# Designing a minibinder against an Enterococcus phage integrase N-terminal SAM-like domain-containing protein

Target sequence: MYKIDIFTALKELELSEKSRGLTKGTIKRNQDFVGRFLKYINSNFDINYVDEIRPNHIKAFLVSIFDRGNKPSYVNIYRKSIKAYFTYIECEEYIEYFKNPMLRVPKMKEGEVLVFPWSDEDILDRLQLTRQKN

Starting binder: SLNFHFSDDLEELKETGQELFDLGDKVVEESGDENLKEHVDIYRSFSDDADEEDYDDLLNHLKELQKMVERVMQ

Modelled complex:
């Protein structure tokens, strides 16, 4: 079991994602979002190695993103990026599967997007689309 | 007011999303709204790699972005 620095692992993730052909936008987003997470836990919890990261560190960070006024759906994009980081770490065997902290970090509960009854405008658009596809 | 039709087909939804992202870029340029810029960029990146399992999340993101763009435009 290798001990790996949290920022070194992020650089490895970047190379892995490039080799898999992920888009530049996704790679940049993951670097930015995971990078912000790693800076947060390093600063607030003095964490330097991936095996030190516990579920409560991730939860604390996600709550901090929410407390800035971000909607849960947006916070969950951060969670998705952090999950990608730990999936890589687990696949490289830097941690064992049962020690993957994401196992205990559920998605933040989302409020329902307001689902309005179909307006007359929406009904007309739907009918027009159906005719076009026929 | 904005009139985006969000299709139940993933690839059509992504095409509509690109129109919304392009509009968002223009609104960011005119307003200088940094929060909107981040949301446009992040949702675009989500859309670019979205698959069928992501459809519901993508739809929600586009609806959220449309509301943000409309608010900044007024």
């Amino acid at each position: 079991m290798y001990k790996i620095d949290i920022f070194t692992a992020l650089k490895e993730l970047e190379l892995s994602e490039k080799s898999r052909g992920l888009t530049k936008g996704t790679i940049k987003r993951n670097q930015d979002f995971v990078g912000r997470f790693l800076k947060y836990i390093n600063s607030n919890f003095d964490i330097n190695y991936v095996d030190e990261i516990r579920p409560n560190h991730i939860k604390a960070f996600l709550v901090s993103i929410f407390d800035r006024g971000n909607k849960p759906s947006y916070v969950n994009i951060y969670r998705k990026s952090i999950k990608a980081y730990f999936t890589y770490i687990e696949c490289e065997e830097y941690i064992e599967y049962f020690k993957n902290p994401m196992l205990r970090v559920p998605k933040m509960k989302e409020g329902e997007v307001l689902v309005f009854p179909w307006s007359d405008e929406d009904i007309l658009d739907r009918l027009q689309l159906t005719r076009q596809k026929n | 007011s904005l009139n985006f039709h969000f299709s139940d087909d993933l690839e059509e939804l992504k095409e509509t999303g690109q129109e919304l992202f392009d509009l968002g870029d223009k609104v960011v340029e005119e307003s200088g709204d940094e929060n909107l810029k981040e949301h446009v960029d992040i949702y675009r990146s989500f859309s670019d790699d979205a698959d069928e399992e992501d459809y519901d999340d993508l739809l929600n993101h586009l609806k959220e972005l449309q509301k943000m763009v409309e608010r900044v435009m007024q």

All structures and outcomes were computed predictions, and nothing was measured in the laboratory.

## Round 1. Positions 42 and 49

The binder mutations Ile42Gln and Asp49Glu were predicted to be strongly deleterious. Ile42, in the second helix, had packed against target Arg29, Phe33, Tyr74 and Ile77, while Asp49 had hydrogen-bonded to target Thr23 and Thr26. The variant had no reliable binding pose. A polar amide probably suited that largely hydrophobic patch poorly, although the mutations were not tested separately.

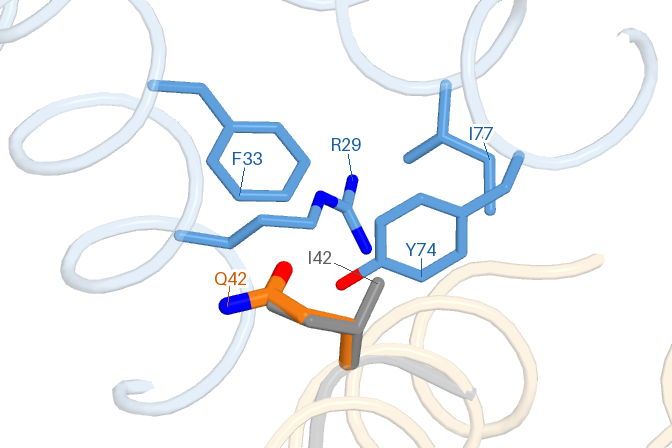
Ile42Gln overlaid on the earlier pose, with the old side chain gray, the new one orange, and target Arg29, Phe33, Tyr74 and Ile77 blue. Throughout, dashed lines are the polar contacts of just the one model drawn; the description keeps to bonds found in a majority of the models.

## Round 2. Positions 43 and 54

The calculation strongly disfavored Tyr43Leu with Asp54Glu, and the starting design was kept. Tyr43 had rested against target Tyr74 and Ile77, and Asp54, in the third helix, had formed a salt bridge with target Lys80. No dependable complex emerged. Losing the aromatic ring or lengthening the acid could have been responsible.

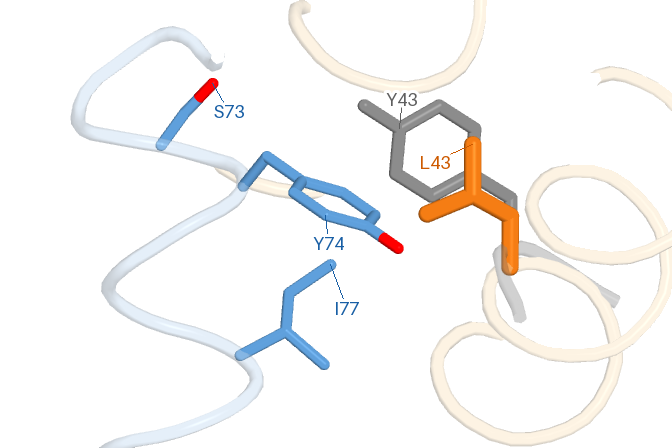
Tyr43Leu beside target Ser73, Tyr74 and Ile77.

## Round 3. Positions 38, 39 and 49

With Glu38Tyr, His39Phe and Asp49Pro, predicted affinity decreased sharply. Glu38 and His39 had both touched target Tyr74, and Glu38 had paired with target Arg36. The variant could not be placed with confidence. Proline could not reproduce the side-chain hydrogen bonds of Asp49 and may also have distorted the helix.

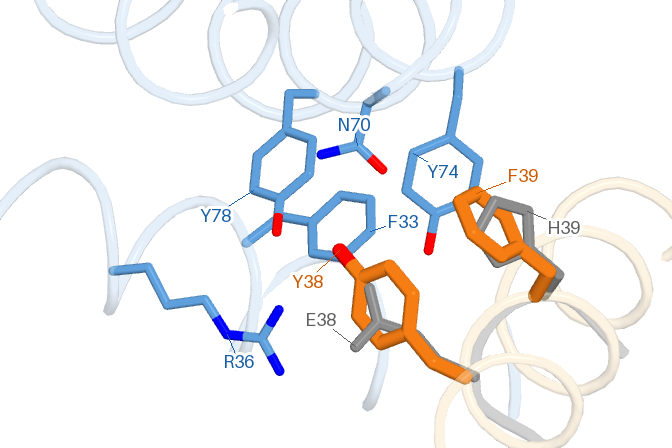
Glu38Tyr and His39Phe overlaid on the earlier pose, near target Phe33, Arg36 and Tyr74.

## Round 4. Positions 48, 54 and 63

Asp48Glu, Asp54Ser and Lys63Arg together were far inferior by the score, and left the pose uncertain. Asp48 had only grazed target Thr23, and Lys63 had lain against target Val113. Both replacements preserved charge, so the likeliest cause was serine's inability to form the salt bridge from position 54 to target Lys80.

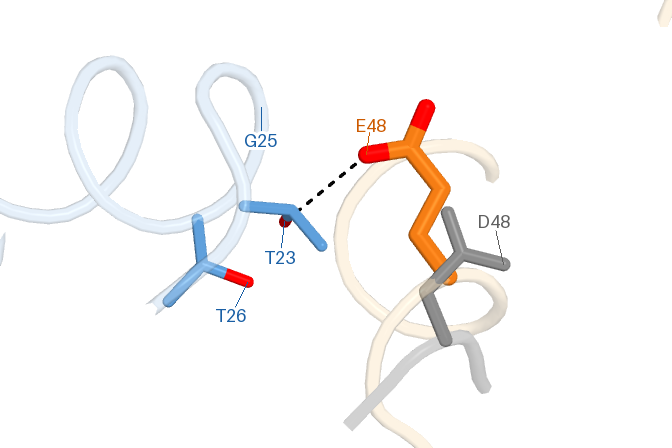
Asp48Glu near target Thr23, Gly25 and Thr26.

## Round 5. Positions 12 and 64

The variant carrying Glu12Asp and Glu64Tyr was expected to be a much weaker binder. Glu12 had made no stable target contact, whereas Glu64 had packed against target Lys71 and hydrogen-bonded to target Ser73. No credible pose was found, perhaps because a bulky neutral ring suited the lysine's surroundings less well than an acid.

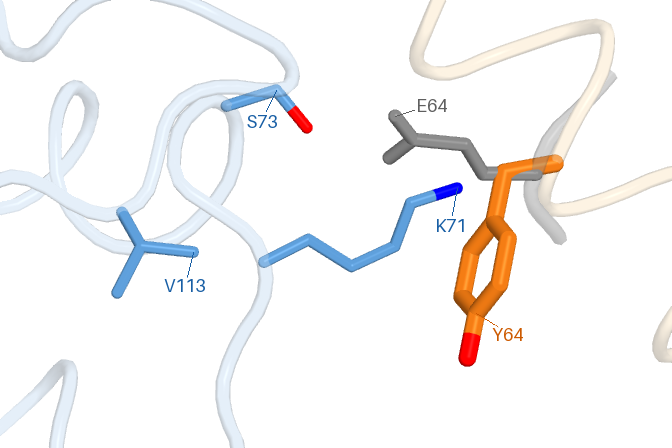
Glu64Tyr near target Lys71, Ser73 and Val113.

## Round 6. Positions 34 and 38

Glu34Lys and Glu38Lys were predicted to be highly beneficial, and this variant became the best design so far. Neither lysine contacted the target steadily, and the bonds from Glu38 to target Arg36 and Tyr74 disappeared.

The binder shifted. Ser45 gained packing and a backbone hydrogen bond with target Arg29, and Asp49 exchanged a hydrogen bond to target Thr23 for a backbone one with Lys80. His39 left target Tyr74, and Ile42 left Arg29. The benefit may have come from this repositioning, since the lysines offered no direct explanation.

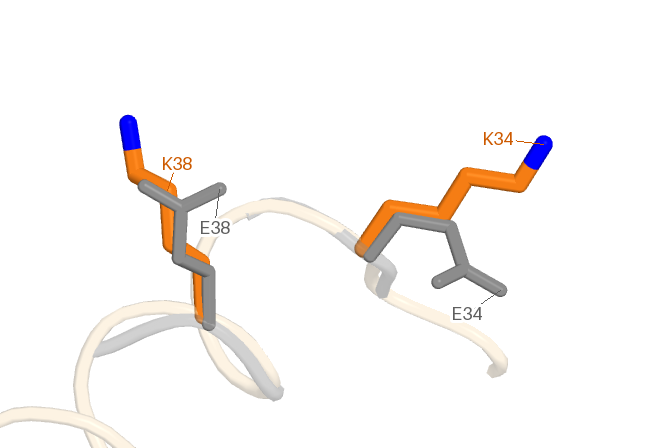
Glu38Lys and Glu34Lys, with the old binder overlaid on the new pose and no target residue close enough to draw.

## Round 7. Positions 19 and 53

Glu19Ile with Glu53Lys was heavily disfavored relative to the best design so far, and gave no trustworthy pose. Glu19 had no lasting target contact, but Glu53 had made a backbone hydrogen bond with target Lys107. Placing a positive charge near target Lys80 and Lys83 plausibly introduced repulsion.

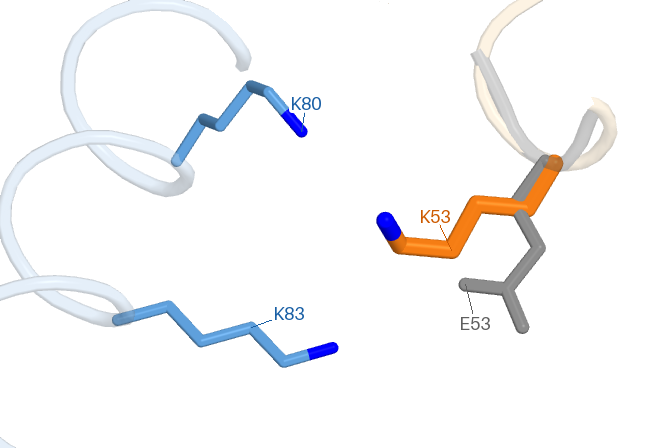
Glu53Lys overlaid on the earlier pose, near target Lys80 and Lys83.

## Round 8. Positions 22 and 60

Predicted affinity fell steeply with Asp22Glu and Asn60His. Position 22 stayed out of the interface. Asn60 had only brushed target Ser73 and Glu110, whereas histidine packed against both. The binder moved, however, and Asp49 lost its backbone hydrogen bond with target Lys80. The larger ring may have gained its contacts at the expense of the overall fit.

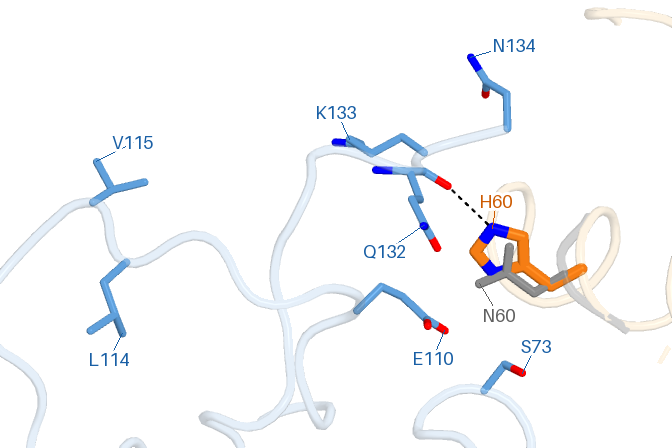
Asn60His near target Ser73 and Glu110.

## Round 9. Positions 46 and 66

The calculation judged Phe46Gln with Gln66Ser strongly deleterious, and produced no convincing complex. Gln66 had lacked a steady target partner, while Phe46 had packed against target Ile77 and Lys80. Glutamine was probably a poor substitute for a ring covering the isoleucine and the lysine's hydrocarbon stem.

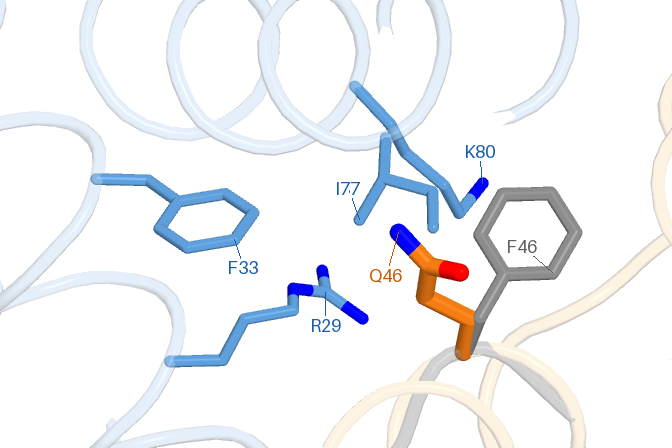
Phe46Gln overlaid on the earlier pose, near target Ile77 and Lys80.

## Round 10. Positions 4, 57 and 70

Phe4His, Asp57Phe and Glu70Arg gave a design expected to bind much more weakly, with no reliable pose. Of the original residues, only Asp57 had consistently engaged the target, packing against Ser73 and Asn76, hydrogen-bonding to Asn76 and pairing with Lys107. Phenylalanine could make neither polar interaction, which probably outweighed any relief of repulsion from target Glu110.

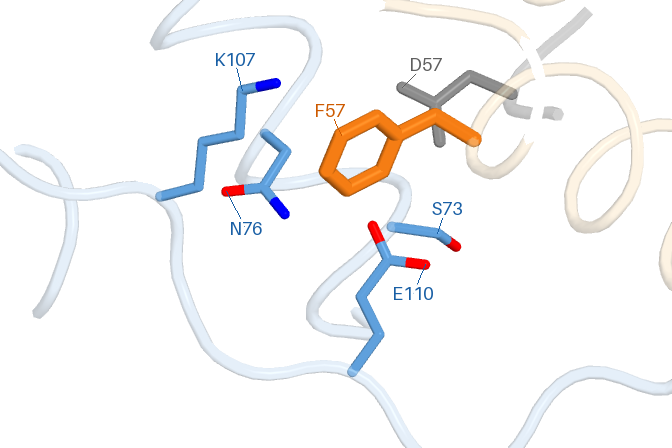
Asp57Phe among target Ser73, Asn76, Lys107 and Glu110.

## Round 11. Positions 26 and 61

Lys26Glu with His61Asn was far superior by the score, and both mutations were carried forward. Binder position 26 remained outside the interface. Asn61 gave up the histidine's packing against target Ser73 and Ile77, but kept the hydrogen bond to the Ser73 backbone and added one to its side chain.

Elsewhere, Asp54 gained a salt bridge with target Lys107, while Asp49 lost its backbone bond with Lys80. The new polar contacts may have helped, as may the greater negative charge against a lysine-rich target.

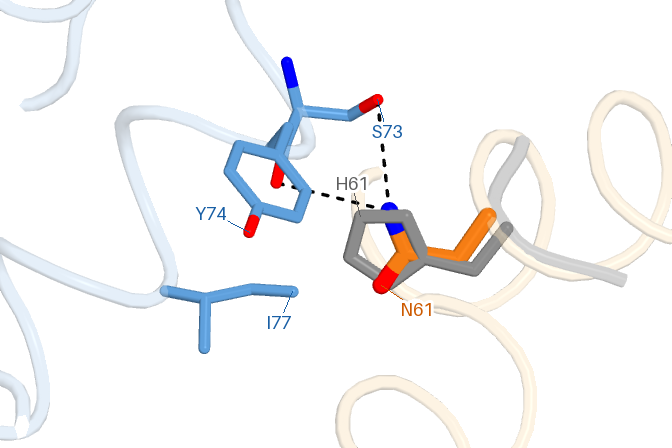
His61Asn beside target Ser73, Tyr74 and Ile77.

## Round 12. Positions 42, 48 and 61

Ile42Val, Asp48Glu and Asn61Asp were predicted to be neutral together, and were not retained. Valine preserved the packing against target Phe33, Tyr74 and Ile77. Glu48 added a hydrogen bond to target Thr23, and Asp61 bonded to target Ser73 and the Tyr74 backbone. Asp49 regained its backbone bond with target Lys80, but Glu64 lost a salt bridge with Lys71, so gains and losses may have balanced.

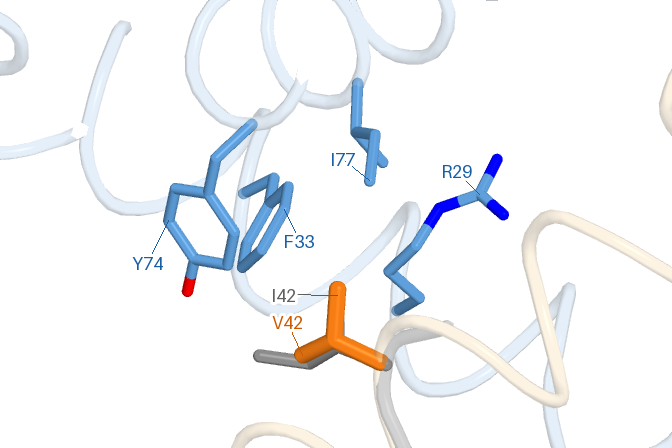
Ile42Val near target Phe33, Tyr74 and Ile77.

## Round 13. Positions 17, 61 and 64

Predicted affinity increased with Gly17Ala, Asn61Leu and Glu64Asp, making this the best design so far. Leu61 traded the asparagine's hydrogen bonds for packing against target Ser73, Tyr74 and Ile77, while binder Asp57 and Asn60 picked up hydrogen bonds to Ser73. Asp64 kept the salt bridge with target Lys71, though not the packing.

The design thus appeared to cover more of the hydrophobic patch while still satisfying the serine. Ala17 made no steady target contact but may have stabilized the first helix; the individual contributions remained unknown.

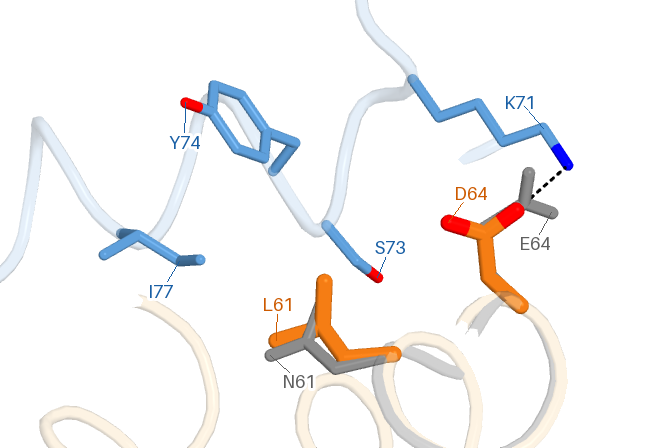
Asn61Leu and Glu64Asp with target Lys71, Ser73, Tyr74 and Ile77.

## Round 14. Positions 42, 45 and 49

The calculation strongly disfavored Ile42Glu, Ser45Asp and Asp49Glu. Glu42 hydrogen-bonded to target Tyr74, as did binder Lys38, but lost contact with Ile77. Asp45 lacked the serine's hydrogen bonds with target Thr26 and Arg29. Glu49 lay against target Thr26 without the salt bridge that Asp49 had by then formed with Arg29. Adding acids near an arginine apparently could not make up for poorer geometry and a charge in the hydrophobic patch.

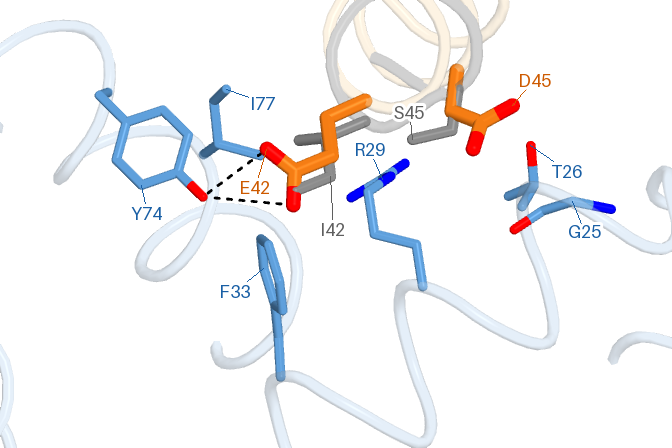
Ser45Asp and Ile42Glu near target Thr26, Arg29, Phe33, Tyr74 and Ile77.

## Round 15. Positions 45, 46 and 54

Ser45Gln, Phe46Tyr and Asp54Gln were far inferior by the score, and the pose was unresolved. Ser45 had fitted closely against target Gly25 and Arg29, where glutamine may have been too large. Tyrosine added a hydroxyl to a ring that had packed against target Ile77, and neutral Gln54 could not maintain salt bridges with target Lys80 and Lys107.

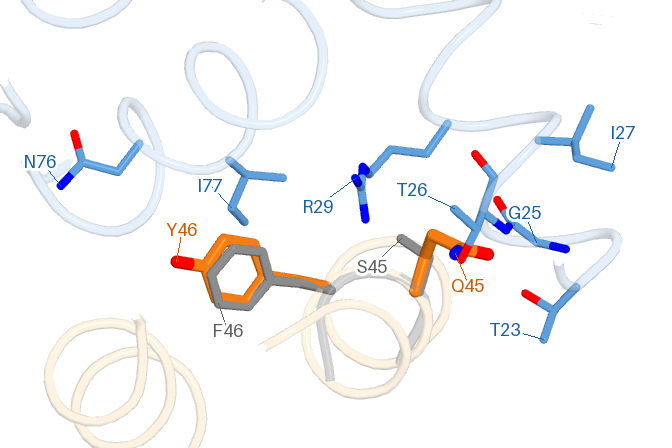
Ser45Gln and Phe46Tyr overlaid on the earlier pose, near target Gly25, Thr26, Arg29 and Ile77.

## Round 16. Positions 49, 57 and 61

Asp49Trp, Asp57His and Leu61Thr were predicted to be severely deleterious. The binder adopted a different pose, with Trp49 against target Leu103, Val105 and Pro106, His57 hydrogen-bonded to target Glu90, and Thr61 just reaching Leu103. Removing the salt bridges to target Arg29 and Lys107, along with the leucine's packing, probably undermined the original arrangement.

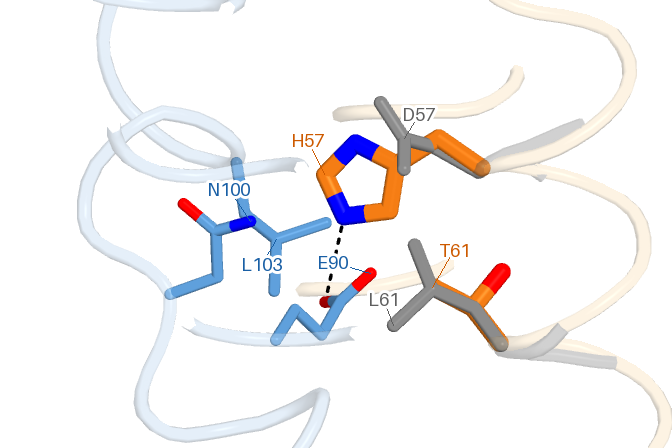
Asp57His and Leu61Thr near target Glu90, Asn100 and Leu103, with the old binder overlaid on the new pose.

## Round 17. Positions 49 and 54

Asp49Tyr with Asp54Ser was expected to be a far weaker binder, and yielded no dependable pose. The two aspartates had formed salt bridges with target Arg29, Lys80 and Lys107. Neither replacement carried a charge, which plausibly explained the decline.

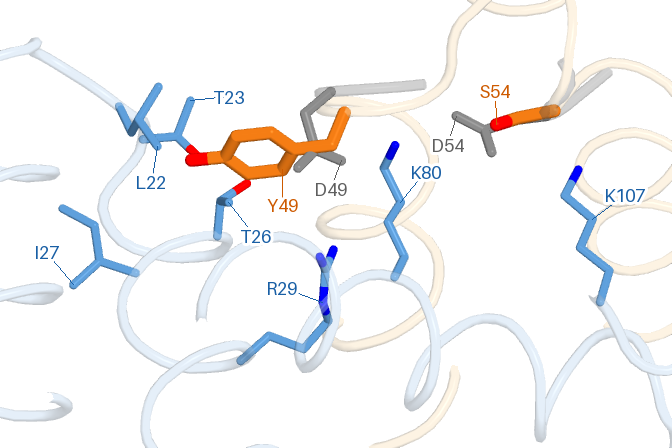
Asp49Tyr and Asp54Ser overlaid on the earlier pose, near target Arg29, Lys80 and Lys107.

## What the predictions favored

The best design overall came from round 13. It differed from the start by Gly17Ala, Lys26Glu, Glu34Lys, Glu38Lys, His61Leu and Glu64Asp, was far superior by the score, and had a confidently predicted interface.

Final binder: SLNFHFSDDLEELKETAQELFDLGDEVVEESGDKNLKKHVDIYRSFSDDADEEDYDDLLNLLKDLQKMVERVMQ

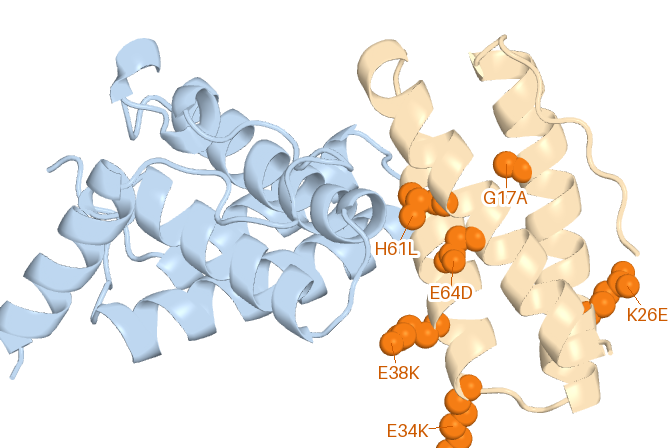
The final complex, with the target pale blue, the binder pale orange and side chains differing from the start as orange spheres.

The predictions favored a hydrophobic center bordered by acids. Binder Ile42, Tyr43, Phe46 and Leu61 covered the target patch around Phe33, Tyr74 and Ile77. Valine appeared tolerable at 42, and position 61 also accommodated asparagine or aspartate bonded to target Ser73. A small serine at 45 fitted against target Gly25, Thr26 and Arg29, while binder Asp57 and Asn60 hydrogen-bonded to Ser73.

Around this center, binder Asp49 paired with target Arg29, Glu53 with Lys83, Asp54 with Lys80 and Lys107, Asp57 with Lys107, and Asp64 with Lys71. The acids at 34 and 38 were an exception, since the calculation preferred a pair of lysines there.

Because mutations always came in groups, rules for single positions remained inferences. The predictions argued against polar residues at 42 and 46, smaller aliphatic ones at 43, larger ones at 45 and 60, and removing the acids at 49, 53, 54, 57 or 64. Even lengthening aspartate to glutamate at 49 or 54 occurred only in strongly disfavored designs.